User: Here are a bacterial cupin domain-containing protein and an antibody Fv, numbered sequentially along each chain.

Target: MNIFRLQQLTAEQAAGGRRYLEFLRASSLSAGLYVLPVSAIDTQQPHTEDEVYYVVQGRGMVQVASENRAIEPGTTIFVPARVAHRFHTITEELVLLVFFAPAEGSRAAS

Starting Fv: VH: QVQLVQSGAEVKKPGSSVKVSCKASGYTFTKYYINWVRQAPGQGLEWMGRVYPYDGNTDYAEKFKKRVTITADKSTSTAYMELSSLRSEDTAVYYCARAELKAYYFEYWGQGTLVTVSS VL: EIVLTQSPDFQSVTPKEKVTITCSANSAVFYVYWYQQKPDQSPKLWVHGAEPVLSGVPSRFSGSGSGTDFTLTINSLEAEDAATYYCHHNYLGIPTFGGGTKVEIK

Predicted starting complex, target first:
Amino acid sequence: MNIFRLQQLTAEQAAGGRRYLEFLRASSLSAGLYVLPVSAIDTQQPHTEDEVYYVVQGRGMVQVASENRAIEPGTTIFVPARVAHRFHTITEELVLLVFFAPAEGSRAAS
Amino acid sequence: QVQLVQSGAEVKKPGSSVKVSCKASGYTFTKYYINWVRQAPGQGLEWMGRVYPYDGNTDYAEKFKKRVTITADKSTSTAYMELSSLRSEDTAVYYCARAELKAYYFEYWGQGTLVTVSS
Amino acid sequence: EIVLTQSPDFQSVTPKEKVTITCSANSAVFYVYWYQQKPDQSPKLWVHGAEPVLSGVPSRFSGSGSGTDFTLTINSLEAEDAATYYCHHNYLGIPTFGGGTKVEIK
């Protein structure tokens, strides 16, 4: 049984010193914690996998392709593979769960 | 604090192989990529490949993929880069660098390992 | 493969003057990262994304641009800024580097 608690994930993410911490990886999916401080510039590139974000905490905007939407705790966002997206206009630190299907990076061009 | 410590300088003959180590500390080794980047004297940076230590998955630059093998040993928190069929143009400083998943920028670097190939 | 072309290869600049380094991609990337490297040292991540947000990097450094064309600017060059600067992308998880720009004090 794999149980992950947000408090422990947040502490591990902070100790690692950067924004993204993967905490689960299987062949069919992976999951991580993504933390963006107030006013952060989200510099992520499009990924080769489908993504689902869940907003645990914080407020801001998300752009997926040409569409922009405000986000708040409880928001779920689907981003298809290879689609550009970014979080922006972050007014409260974002704490996001991120799920990739299949696992992050597993379909990168070889 | 995050630290990447590489093995010492090596002198090799053409046609042989070299294996450089990169010992990680100060973070959870299985949660970040280890990348390998080389720099020939007076030249720029050249990405060789990476490993994800959790599952051993690798990605190699096309230029190197027939000659490079990158591995990770979870029990020692150590990544390795092995380059075979060495030539004089493989003389370079070889760096390991940590990248988080998703964004992939190289925030922590090893001190570099000089590999000299001479006949 | 995405190729990053840096310009110029080399600049010799009077102290306190502005330095501009360009990085051009042959197809769109969303962001580049800039690394500073001094002789006999490892590269250091210096500018994170199009605009500088990294702690410990002097405010005289800034990044800008999007799509295919990116710029690193040093507004007023200091002696300690003499180094080689590299741009880097990792679009779709595959990284490449620009050829580097060496900046010297005139």

Where do they meet?

Advisor: Heavy-chain CDR-H3 lies against target R18, Y20 and E104, with heavy-chain K102 reaching among target Y34, H47, E51, Y53 and F100. CDR-H2 meets target E22 and R25, while the light chain covers the target's D42 to T48 loop. All structures and binding outcomes here are computed, not measured.

User: What does heavy-chain L101->P do?

Advisor: Predicted binding is unchanged, so the starting Fv remains the working design. Leucine rests against target Y20, E22 and E104. Proline keeps Y20 and E104, suggesting that the E22 contact is dispensable here.

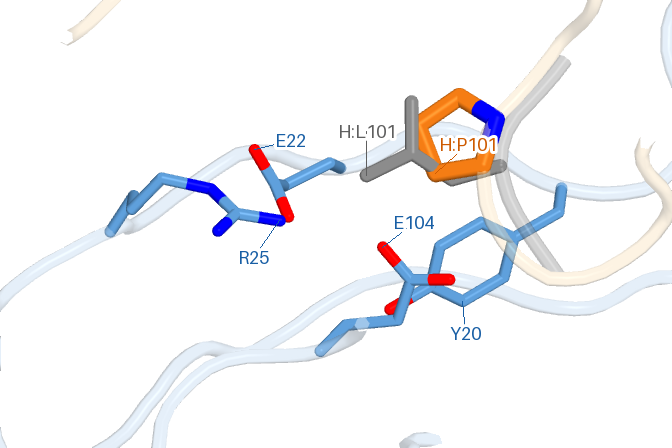
Heavy-chain L101->P near target Y20, E22 and E104, with the old side chain gray, the new one orange and target residues blue. These views use one predicted model apiece and draw its polar contacts as dashes; some don't hold up in repeat predictions, and the text doesn't count them.

User: And heavy-chain Y104->F?

Advisor: Predicted binding is much weaker, and tyrosine stays. It lies against target E104 and hydrogen-bonds to it, whereas phenylalanine only grazes target H47 and E104. The missing hydroxyl probably holds the ring in place.

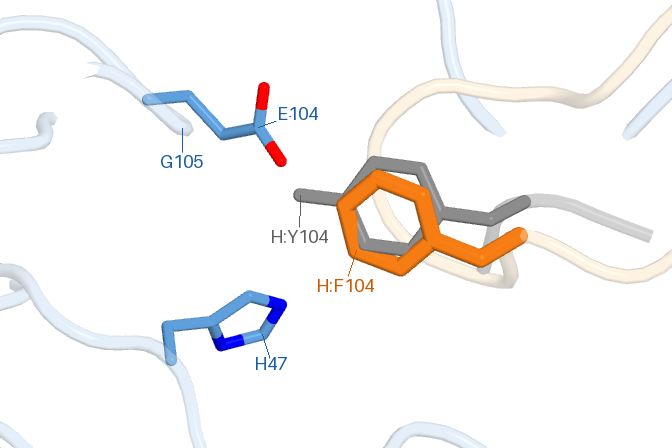
Heavy-chain Y104->F near target H47, E104 and G105.

User: How about heavy-chain Y52->R, in CDR-H2?

Advisor: It is computed to be highly unfavorable and is dropped. Tyrosine hydrogen-bonds to target E22 and leans on E22 and R25. Arginine loses all this and merely brushes target G105 and S106. A positive charge may be a poor neighbor for R25.

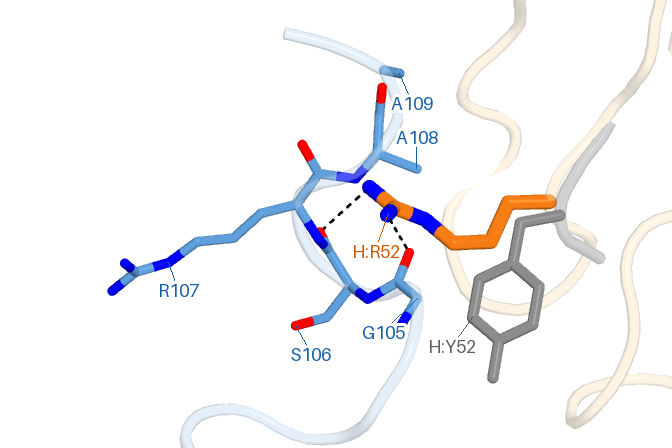
Heavy-chain Y52->R near target G105 and S106, with the old binder laid onto the new pose.

User: What happens with heavy-chain L101->Q + light-chain Y31->E + light-chain Y91->Q?

Advisor: Predicted binding is sharply reduced, and none is kept. The original residues lie against target Y20, E22 and E104, against D42 and T43, and against P46, respectively. The variant has no reliable modelled placement, so its contacts are unknown and no single replacement can be blamed.

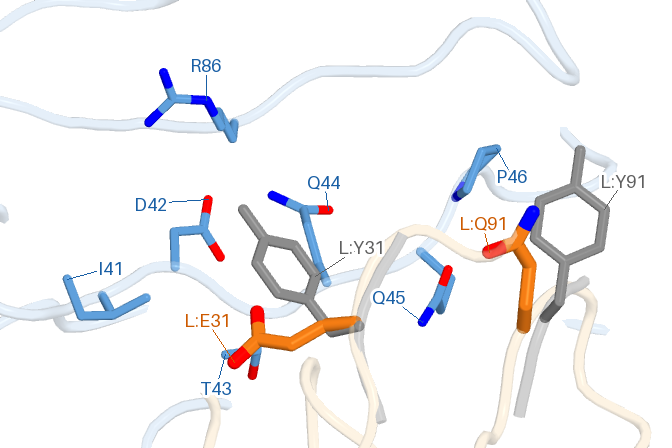
Light-chain Y31->E + Y91->Q near target D42, T43 and P46, with the variant laid onto the earlier design's pose.

User: What about light-chain Y31->D alone?

Advisor: This is predicted to be harmless, though without a gain it is not adopted. The CDR-L1 tyrosine covers target D42 and T43 and makes hydrogen bonds involving the backbone at D42 and Q45. Aspartate trades these for a salt bridge with target R86, which may compensate.

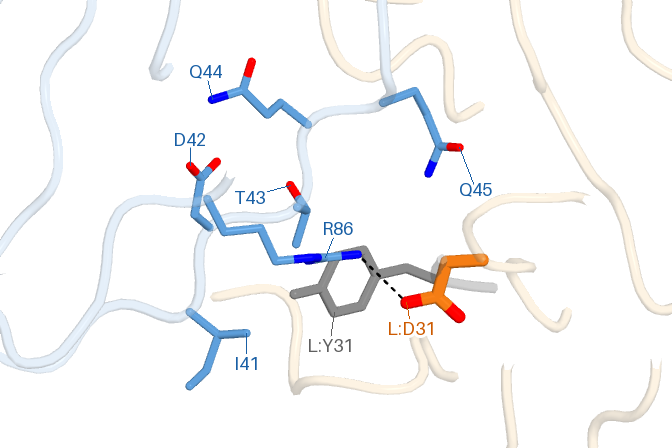
Light-chain Y31->D near target D42, T43, Q45 and R86.

User: And heavy-chain Y104->N?

Advisor: Predicted binding is weaker, so tyrosine stays. Asparagine can form hydrogen bonds but hardly reaches target E104. Together with phenylalanine, this suggests that the position needs both length and a polar tip.

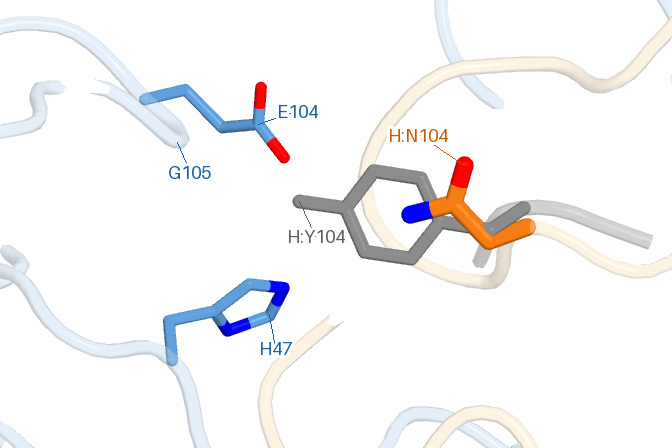
Heavy-chain Y104->N near target H47, E104 and G105.

User: What does heavy-chain A103->L do?

Advisor: Predicted binding is improved, and it enters the working design. This CDR-H3 alanine has no consistent target contact, while leucine settles against target R19, Y34 and Q44. The larger hydrophobic side chain probably fills unused space beside heavy-chain K102.

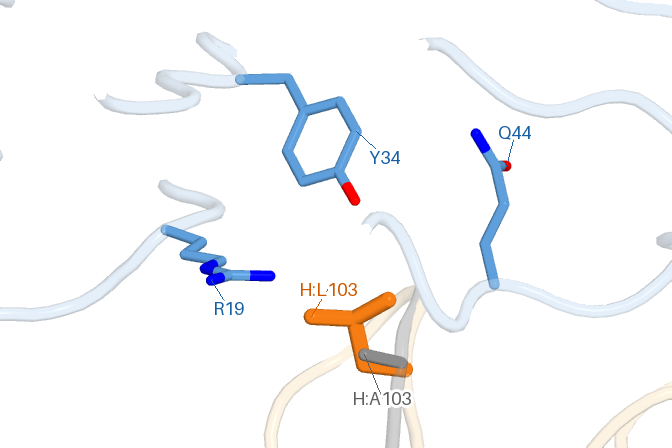
Heavy-chain A103->L near target R19, Y34 and Q44.

User: And heavy-chain Y105->F?

Advisor: Predicted binding is about the same, so the working design stands. This CDR-H3 tyrosine only skims target R18, and phenylalanine makes no lasting contact. The hydroxyl seems to contribute little here.

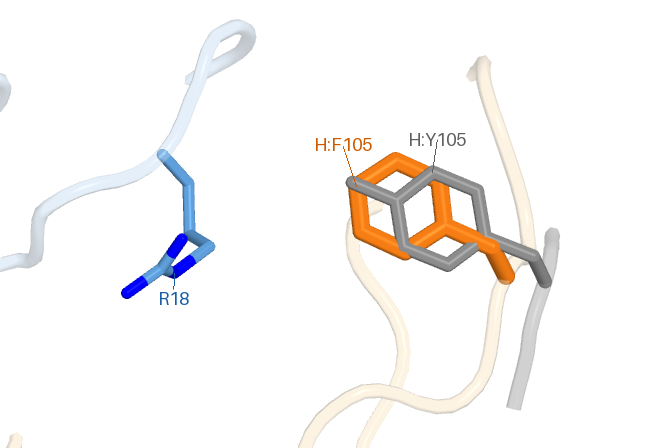
Heavy-chain Y105->F near target R18.

User: How does heavy-chain K31->G + E100->D + K102->M fare?

Advisor: The combination is predicted to be very harmful and is discarded. Glycine loses a hydrogen bond to target E22's backbone, and the shorter aspartate loses the salt bridge to target R18. Methionine still sits among target Y20, Y34 and F100, but lacks lysine's salt bridge to E51 and hydrogen bonds to Q44 and Y53. That pocket plausibly suits a long chain with a positive tip, though the trial cannot separate these losses.

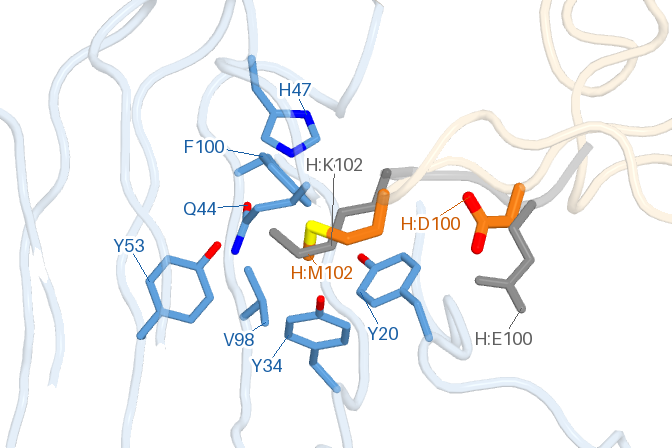
Heavy-chain K102->M + E100->D near target Y20, Y34, Q44, Y53 and F100.

User: What about heavy-chain E107->D?

Advisor: Predicted binding is stronger, and aspartate joins the working design. Glutamate, at the base of CDR-H3, forms a salt bridge with target R18, whereas aspartate has no stable contact in this model. Meanwhile, heavy-chain Y32 gains a hydrogen bond to R18, and heavy-chain R98 no longer sits close to that like charge. The benefit may come from this rearrangement.

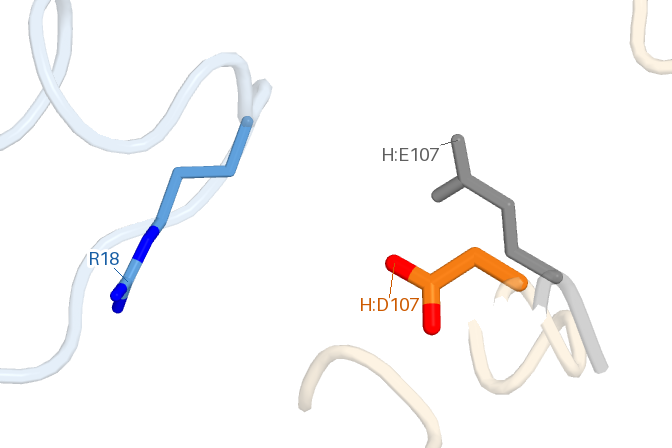
Heavy-chain E107->D near target R18.

User: And light-chain A50->G, in CDR-L2?

Advisor: Predicted binding is unchanged, and alanine stays. Both residues only graze target R19, so the methyl group appears to matter little in this design.

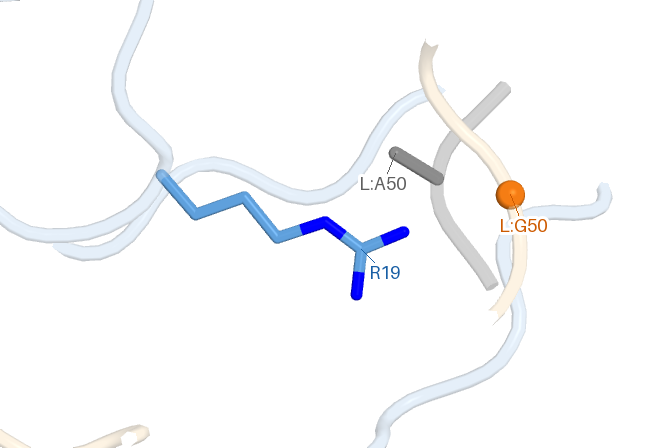
Light-chain A50->G near target R19.

User: What comes of heavy-chain Y52->L + light-chain V29->L + light-chain L92->G?

Advisor: The set is computed to be favorable, and all three enter the working design. Heavy-chain L52 keeps contact with target R25 but gives up E22. Light-chain position 29 goes from brushing target Q45 to no regular contact. Light-chain G92 sheds leucine's packing against target P46, H47, T48 and R82 but retains the backbone hydrogen bond to P46.

Elsewhere, heavy-chain K31 gains a salt bridge to target E12, and heavy-chain Y33 and R50 bond to the backbone of target E104 and G105, while other backbone bonds are lost. The Fv may settle differently, but no one replacement can take the credit.

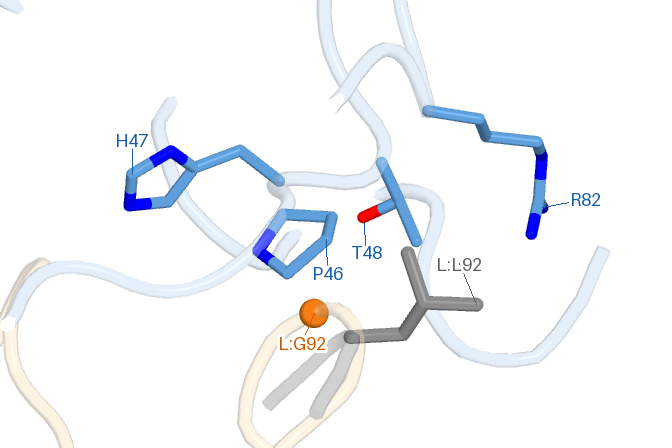
Light-chain L92->G near target P46, H47, T48 and R82.

User: And heavy-chain L103->P + light-chain Y31->N + light-chain A50->G?

Advisor: Predicted binding is far weaker, so the working design stands. Proline keeps target Q44 but loses Y34, and heavy-chain K102 next door loses its backbone hydrogen bond to target H47. Asparagine gives up target I41 while hydrogen-bonding to Q44 and Q45, and glycine loses what is now a closer contact with target R19. Proline is a plausible suspect, since it can constrain the loop, but it is not tested alone.

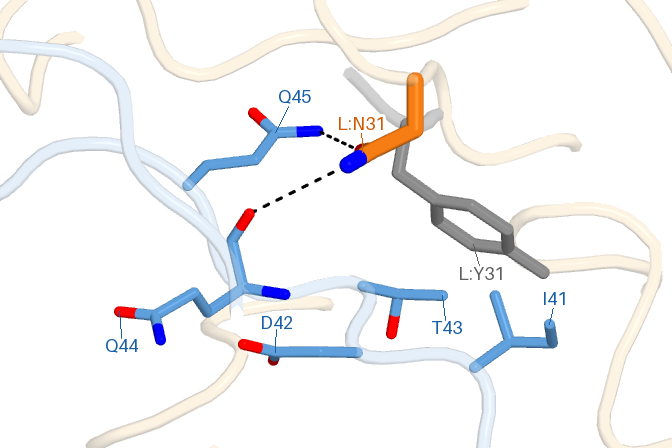
Light-chain Y31->N near target I41, T43, Q44 and Q45.

User: What does light-chain Y31->W do?

Advisor: It leaves predicted binding essentially unchanged and is not adopted. Tryptophan reproduces tyrosine's packing on target I41 and T43 and its backbone hydrogen bond to Q45. The larger ring adds no new partner.

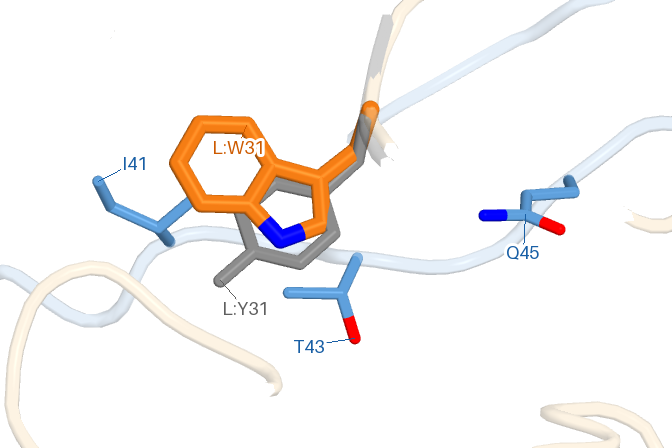
Light-chain Y31->W near target I41, T43 and Q45.

User: And heavy-chain E100->Q?

Advisor: Predicted binding is reduced, and glutamate stays. It lies along target R18 and forms a salt bridge, while the similarly sized but neutral glutamine scarcely touches it. The negative charge is probably what counts.

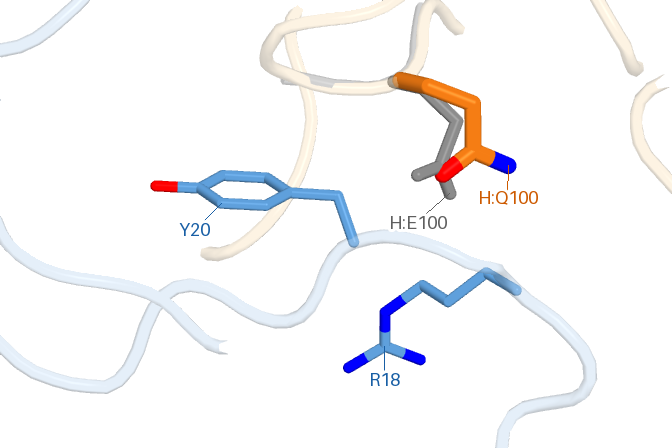
Heavy-chain E100->Q near target R18 and Y20.

User: Which design is best overall?

Advisor: The one carrying heavy-chain Y52->L + A103->L + E107->D and light-chain V29->L + L92->G. Its predicted binding is much stronger than the starting Fv's, and its interface is modelled with confidence.

Final Fv: VH: QVQLVQSGAEVKKPGSSVKVSCKASGYTFTKYYINWVRQAPGQGLEWMGRVLPYDGNTDYAEKFKKRVTITADKSTSTAYMELSSLRSEDTAVYYCARAELKLYYFDYWGQGTLVTVSS VL: EIVLTQSPDFQSVTPKEKVTITCSANSALFYVYWYQQKPDQSPKLWVHGAEPVLSGVPSRFSGSGSGTDFTLTINSLEAEDAATYYCHHNYGGIPTFGGGTKVEIK

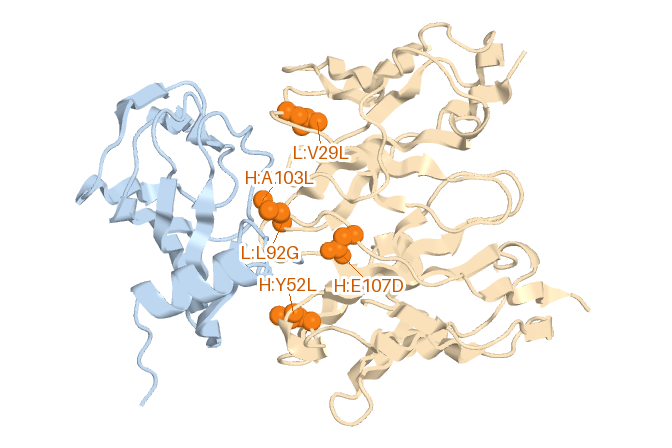
The final complex, with the target pale blue, the binder pale orange and side chains that differ from the start as orange spheres.

User: What does this target want from a binder?

Advisor: The predictions favor an interface built around heavy-chain CDR-H3: a negative E100 against target R18, a hydrophobic L103 against target Y34 and Q44, and Y104 reaching target E104 with its hydroxyl. They prefer aspartate at heavy-chain 107, which also pairs with R18 in the final model. Heavy-chain K102 appears to anchor the loop at target E51, though it is never replaced alone.

On the light chain, backbone hydrogen bonds to target Q45 and P46 persist, and position 31 tolerates tyrosine, tryptophan or aspartate. Heavy-chain 52 accommodates tyrosine or leucine against target R25.

The predictions argue against arginine at heavy-chain 52, neutralizing heavy-chain E100, and shortening heavy-chain Y104 or removing its hydroxyl. With less certainty, they also disfavor an uncharged residue at heavy-chain 102 and proline at heavy-chain 103.